The target is a YdhG-like domain-containing protein, or possibly one domain of it. Its site combines helix, strand and loop residues, many of them aromatic, and the binder is an antibody Fv.

Target sequence: MAQRYDTVDEYVASFPVEVQVKLQAMRATVRAAAPAAVELISYGMPTYKLHGRALVHFAGWTSYLSLYPTPAEDGTDGALERELRPYRATKATARFPLDRELPLPLVARIVEALLRQREDGLGS

Starting design: VH: EVQLVESGGGLVQPDGSLRLSCAVSGYTFRKYTSWNWIRQTPGKGLEWVASVNGLGFTRYNPSVKGRITISRDGSKNTFYLQMNSLRAEDTAVYYCAKLASGDGPDYFDVWGQGTLVTVSS VL: DIQLTQSPSSLSASVGDRVTITCRASKSVEIFGEKFLNWYQQKPGRAPKLLIYAGSKLQSGVPSRFSGSGSGTDFTLTISSLQPEDFATYYCQQGFFNSITFGQGTKVEIK

Predicted structure:
């Protein structure tokens, strides 16, 4: 049997205090960049839905925070992709090590790129 | 080379208590590394019991709620499982294991040899 | 809770056979291609040993005859040519949804 979280508040509270600070910073950044998105738990992780479809997720792990999905390379400008690439773990995953500061401006730009792709019909 | 060695198993009476130890060598405890107890019975297979990380954050399987405590002694590279109010269903081989992440999501990369706990019926 | 059901529960095979073990999750353990499914081998009297992580990645020191595949809810461990030392029980394990669960195991016996 495993613990289940119904809210992002509960999810974040399940982590050590230092990790909670980083999760709350990520959360605040995503919410500011996508203010129309509805916050919920899906896949056992913080999820942001816009017009009934998931836009972005993030999660905490043993050594990093993850963000899903990253924007498609062909849907981003070169400056964003150059900055994102060191954090890109798979085609659609970014990983941000817990032993470093989170690049919150980059997180905001990722969410903004996902919103633009949604408007252009590229989707997540 | 990372090694985990359990100790403290044995025969115990129902409603009794037992403390298991896991000695870690070849690895310095890090802030976010998760250290775990996993138990195994012939009928139920492998079951995760509890975890603690380098910051002291603990998690427990609900099945052991209120009876089991995991703790850590950073000065000795050792972590412990305190088991109270023991029941027959707690009879198992108890493994300690290191949870890691690298080029993928979390997995148990190193296990100890296990220690048997028998709760007499 | 995510339940993992392995199939078969046990099998007997000859040296050289191709062996396939499946693990089915009650909910998807994958998001955007990232797979939260691991495989372990356990020989009698010994601790489990990691074989495969992230669905298909081979742990260092594990022979290349072992492979993992699958996605979503359905995952497979394959032994391409069974060897006498592969007599063991195999477990899948997931860590998705901030939980940890194991399959019930598959016992492989060598004829």

Residues are numbered sequentially along each chain, not by an antibody convention. Every structure and outcome here is computed, with predicted complexes assessed where the proteins meet. Each design is made from and compared with the reference, the best design so far.

## Arg59 and Ile31

What happens with phenylalanine in place of heavy-chain Arg59 and serine in place of light-chain Ile31? The arginine grazes target Ser14 and Phe15, while the isoleucine packs against target Tyr43, Met45, His57 and Tyr68.

Predicted affinity falls, and the pose is uncertain. Serine may be too small and polar for that largely hydrophobic patch, though either mutation could be responsible.

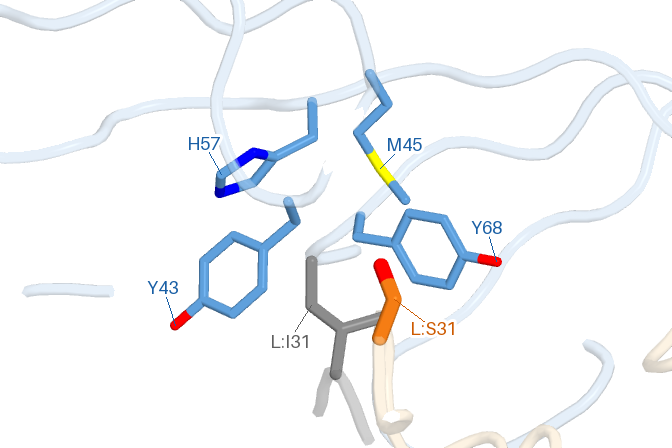
Serine in place of light-chain Ile31, laid onto the earlier pose near target Tyr43, Met45, His57 and Tyr68, with the old side chain gray, the new one orange and target residues blue. Dashes in these pictures mark polar contacts in a single prediction; some don't hold up in repeat predictions, and the text doesn't count them.

## Leu55 and Phe36

How does a design fare with phenylalanine in place of heavy-chain Leu55 and glycine in place of light-chain Phe36? Leu55 rests on target Pro16 and Glu18, and Phe36 on target Trp61.

It is a poorer predicted binder and cannot be placed reliably. Glycine removes an aromatic partner for Trp61, a plausible cost, but the bulkier residue at 55 may also matter.

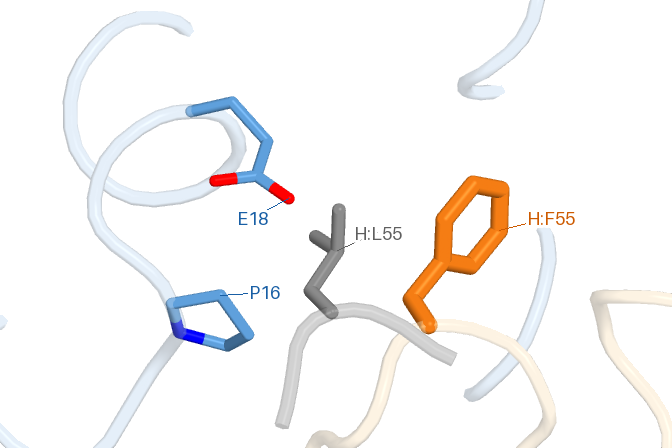
Phenylalanine in place of heavy-chain Leu55, with target Pro16 and Glu18.

## Phe32

What about arginine in place of light-chain Phe32, whose ring lies against target Tyr68, Pro69 and Ala92?

Predicted binding is weaker, with the binding mode in doubt. A flexible, charged side chain probably suits this nonpolar surface less than a flat ring does.

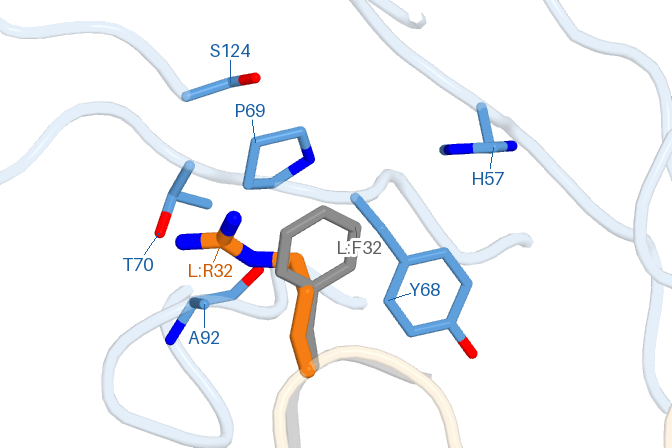
Arginine in place of light-chain Phe32, laid onto the earlier pose near target His57, Tyr68, Pro69 and Ala92.

## Arg59

What does asparagine do in place of heavy-chain Arg59, which only brushes target Ser14 and Phe15?

Predicted affinity rises, and this design becomes the reference. Asn59 has no lasting contact with the target, but other contacts shift. Heavy-chain Tyr32 reaches target Asp99, and light-chain Phe32 and Phe97 reach target His57 and Trp61, respectively. Losses include the hydrogen bond from heavy-chain Ser101 to target Ser63. The benefit appears indirect, and the contacts leave its cause unclear.

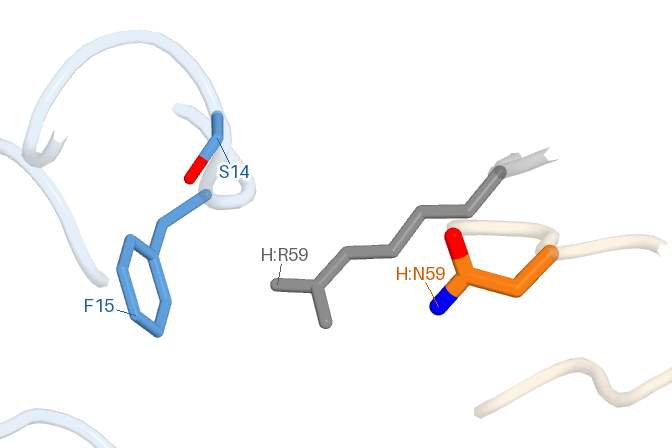
Asparagine in place of heavy-chain Arg59, with target Ser14 and Phe15.

## Ser34 and Phe36

What follows from tryptophan in place of heavy-chain Ser34 and isoleucine in place of light-chain Phe36? The serine just meets target Thr62, and the phenylalanine packs against target Trp61.

The modelled interaction gets much weaker, and no dependable pose emerges. Tryptophan may crowd the interface, or isoleucine may cover Trp61 poorly. Both designs that replace Phe36 lose ground, but each carries another mutation.

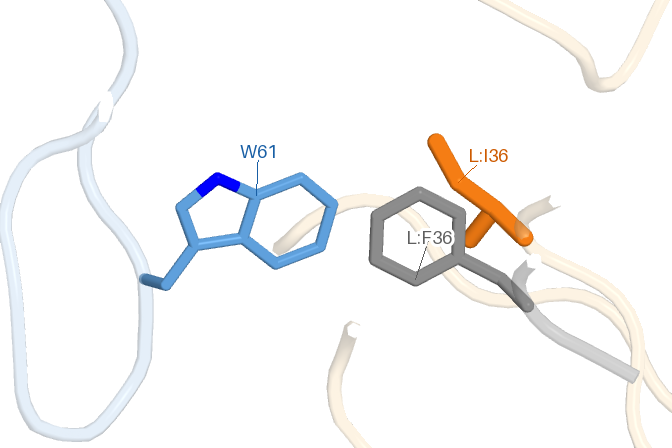
Isoleucine in place of light-chain Phe36, with target Trp61.

## Glu34

What is the effect of leucine in place of light-chain Glu34, which hydrogen-bonds to target Tyr68 and forms a salt bridge with target Arg95?

Predicted affinity is lower, and the placement is unreliable. Leucine can make neither bond, which suggests that the carboxylate matters here.

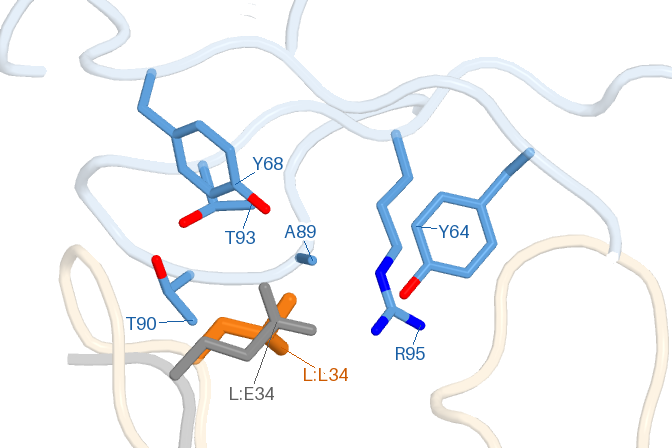
Leucine in place of light-chain Glu34, with target residues including Tyr68, Thr90 and Arg95.

## Gly104 and Asp106

How does the heavy chain respond to tryptophan in place of Gly104 and valine in place of Asp106? In the reference, they lightly touch target Arg95 and Thr62, respectively.

The result is a far poorer predicted binder with an uncertain pose. Losing glycine's flexibility or aspartate's polarity could disturb this CDR-H3 loop; the two effects cannot be separated.

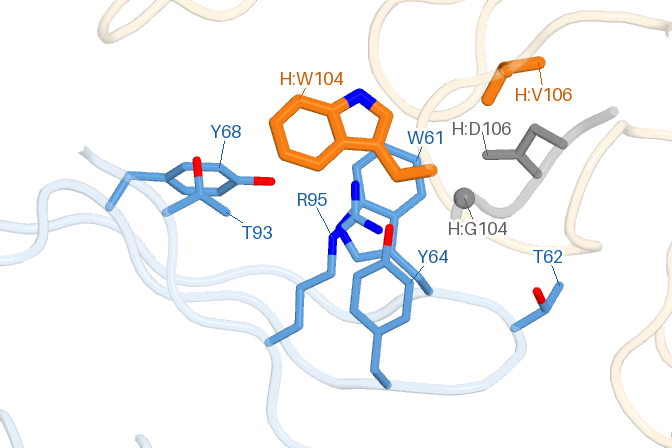
Tryptophan in place of heavy-chain Gly104 and valine in place of Asp106, with target residues including Trp61, Thr62 and Arg95.

## Phe97

What changes with leucine in place of light-chain Phe97, now packed against target Met45 and Trp61?

Predicted binding is stronger, so the leucine joins the reference. It makes only light contact with target Tyr43, Met45 and Trp61, while heavy-chain Ser101 regains its hydrogen bond to target Ser63. A smaller, flexible hydrophobic side chain may let the neighboring loops sit better.

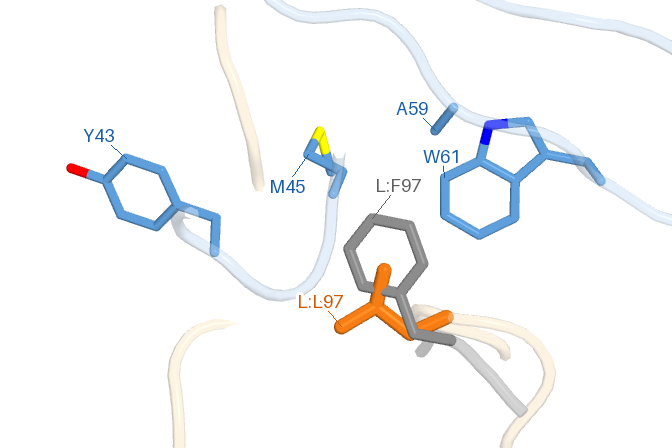
Leucine in place of light-chain Phe97, with target Tyr43, Met45, Ala59 and Trp61.

## Leu97

And what of proline in place of light-chain Leu97, which skims target Tyr43, Met45 and Trp61?

Predicted affinity falls sharply, and the model cannot settle on a pose. Proline restricts the backbone and lacks an amide hydrogen, so it may distort CDR-L3 in a way that leucine and phenylalanine do not.

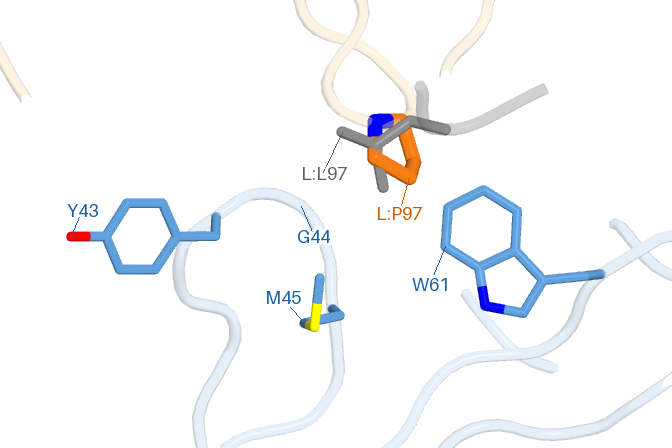
Proline in place of light-chain Leu97, with target Tyr43, Gly44, Met45 and Trp61.

## Pro105 and Asn98

What comes of tryptophan in place of both heavy-chain Pro105 and light-chain Asn98? The proline grazes target Tyr64 and Arg95, and the asparagine brushes target Gly60, Trp61 and Thr62.

Predicted binding is far weaker, and the arrangement is doubtful. Either large ring might crowd the region around the target's Trp61 loop.

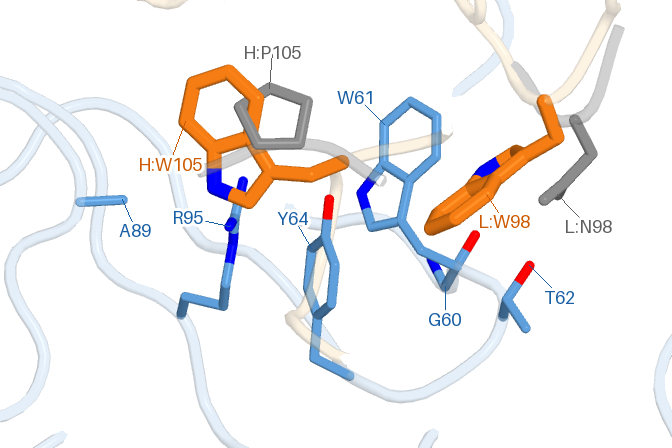
Tryptophan in place of light-chain Asn98 and heavy-chain Pro105, laid onto the earlier pose near target Trp61, Thr62, Tyr64 and Arg95.

## Lys31

What happens with serine in place of heavy-chain Lys31, which now forms a salt bridge with target Glu18?

The modelled interaction gets weaker. Serine keeps no regular contact with the target, and new packing between light-chain Glu34 and target Thr93 apparently fails to offset the lost charge pair.

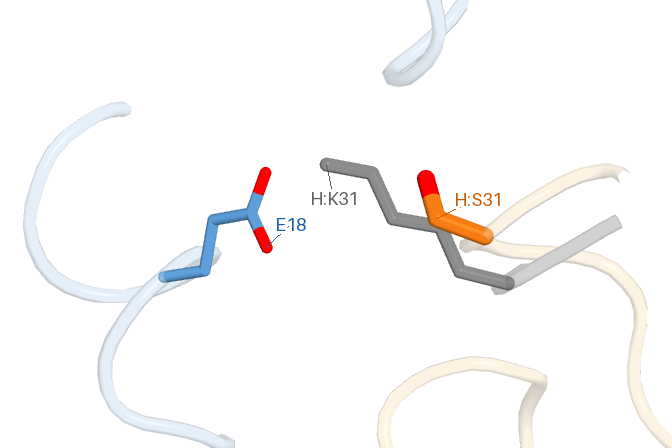
Serine in place of heavy-chain Lys31, with target Glu18.

## Phe57 and Glu34

What about tyrosine in place of heavy-chain Phe57 and aspartate in place of light-chain Glu34? Phe57 packs against target Phe15 and Pro16. Glu34 bonds to target Tyr68 and Arg95 and rests on target Thr90.

Predicted affinity is higher, and both mutations carry forward. Tyr57 stays on Pro16 and adds a hydrogen bond to the backbone of target Val17. Asp34 keeps the hydrogen bond and salt bridge, and packs against target Tyr68 and Thr93. Hydrogen bonds to target Ser63 and from the binder's backbone to target Thr90 and Arg95 disappear. The added hydroxyl or the shorter acid could explain the gain.

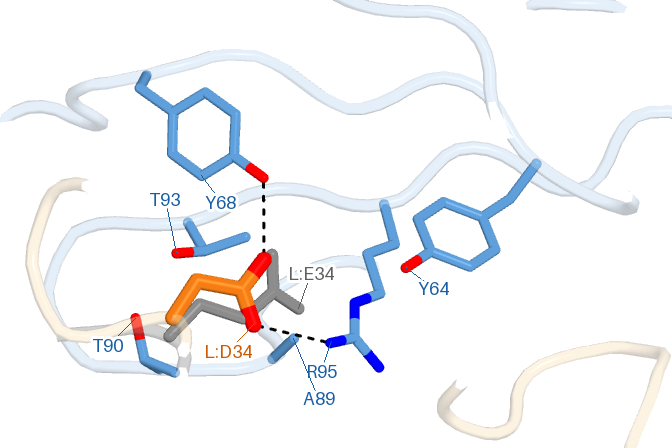
Aspartate in place of light-chain Glu34, with target residues including Tyr68, Thr90, Thr93 and Arg95.

## Asn98

How does isoleucine fare in place of light-chain Asn98, which now hydrogen-bonds to the backbone of target Gly60?

Predicted affinity is much lower. Ile98 holds no stable contact, although the backbone of heavy-chain Gly104 regains a hydrogen bond to target Arg95. Together with the tryptophan design, this suggests that the position prefers a compact polar side chain.

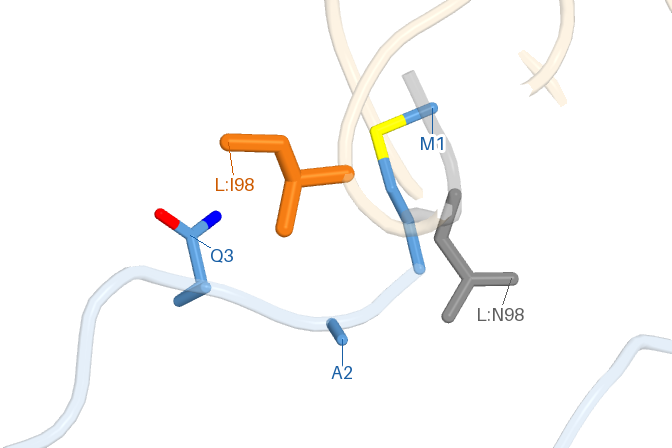
Isoleucine in place of light-chain Asn98, with the old binder laid onto the new pose near target Met1, Ala2 and Gln3.

## Asn53 and Pro105

What follows in the heavy chain from leucine in place of Asn53 and aspartate in place of Pro105? Asn53 has no persistent target contact, and Pro105 only grazes target Arg95.

The modelled interaction gets much stronger, and both mutations are kept. Leu53 lightly touches target Pro16 and Thr62. Asp105 hydrogen-bonds to the backbone of target Thr62 and Ser63 and to the Ser63 side chain, and packs against target Thr62 and Tyr64. Heavy-chain Asp103 gains a salt bridge with target Arg95, while some packing elsewhere is lost. A small carboxylate seems to suit this loop as tryptophan may not, but Leu53 could share the credit.

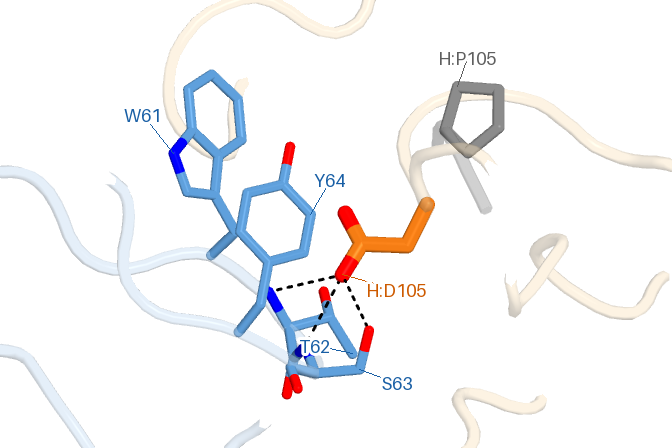
Aspartate in place of heavy-chain Pro105, with the old binder laid onto the new pose near target Trp61, Thr62, Ser63 and Tyr64.

## What the target wants

That last design is the best overall, a far better predicted binder than the start, with a confidently modelled interface. It carries heavy-chain Leu53, Tyr57, Asn59 and Asp105, and light-chain Asp34 and Leu97.

Its sequence is: VH: EVQLVESGGGLVQPDGSLRLSCAVSGYTFRKYTSWNWIRQTPGKGLEWVASVLGLGYTNYNPSVKGRITISRDGSKNTFYLQMNSLRAEDTAVYYCAKLASGDGDDYFDVWGQGTLVTVSS VL: DIQLTQSPSSLSASVGDRVTITCRASKSVEIFGDKFLNWYQQKPGRAPKLLIYAGSKLQSGVPSRFSGSGSGTDFTLTISSLQPEDFATYYCQQGFLNSITFGQGTKVEIK

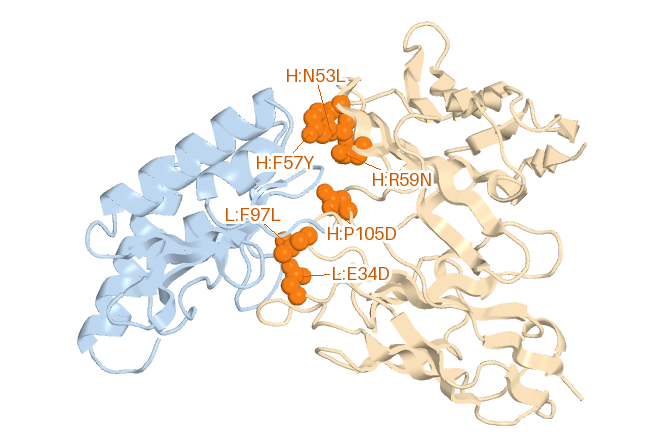
The whole final complex, with the target pale blue, the binder pale orange and side chains that differ from the start as orange spheres.

The predictions favor complementary charges: heavy-chain Lys31 opposite target Glu18, and acids at light-chain 34 and heavy-chain 103 opposite target Arg95. They also favor compact hydrogen-bonding side chains, heavy-chain Asp105 and light-chain Asn98, along target Gly60 to Ser63.

Hydrophobic packing carries much of the rest. Light-chain Ile31 and Phe32 cover the surface around target Tyr68, and light-chain Phe36 and Leu97 meet target Trp61. Heavy-chain Tyr57 lies on target Phe15 and Pro16, and heavy-chain Tyr32 on target Leu98 and Asp99. At heavy-chain 59, asparagine is preferred to arginine.

The predictions disfavor removing the charge at heavy-chain 31 or light-chain 34, and, in the light chain, arginine at 32, proline at 97 or isoleucine at 98. Tryptophan at lightly contacting positions also looks unpromising, though that evidence comes only from paired mutations.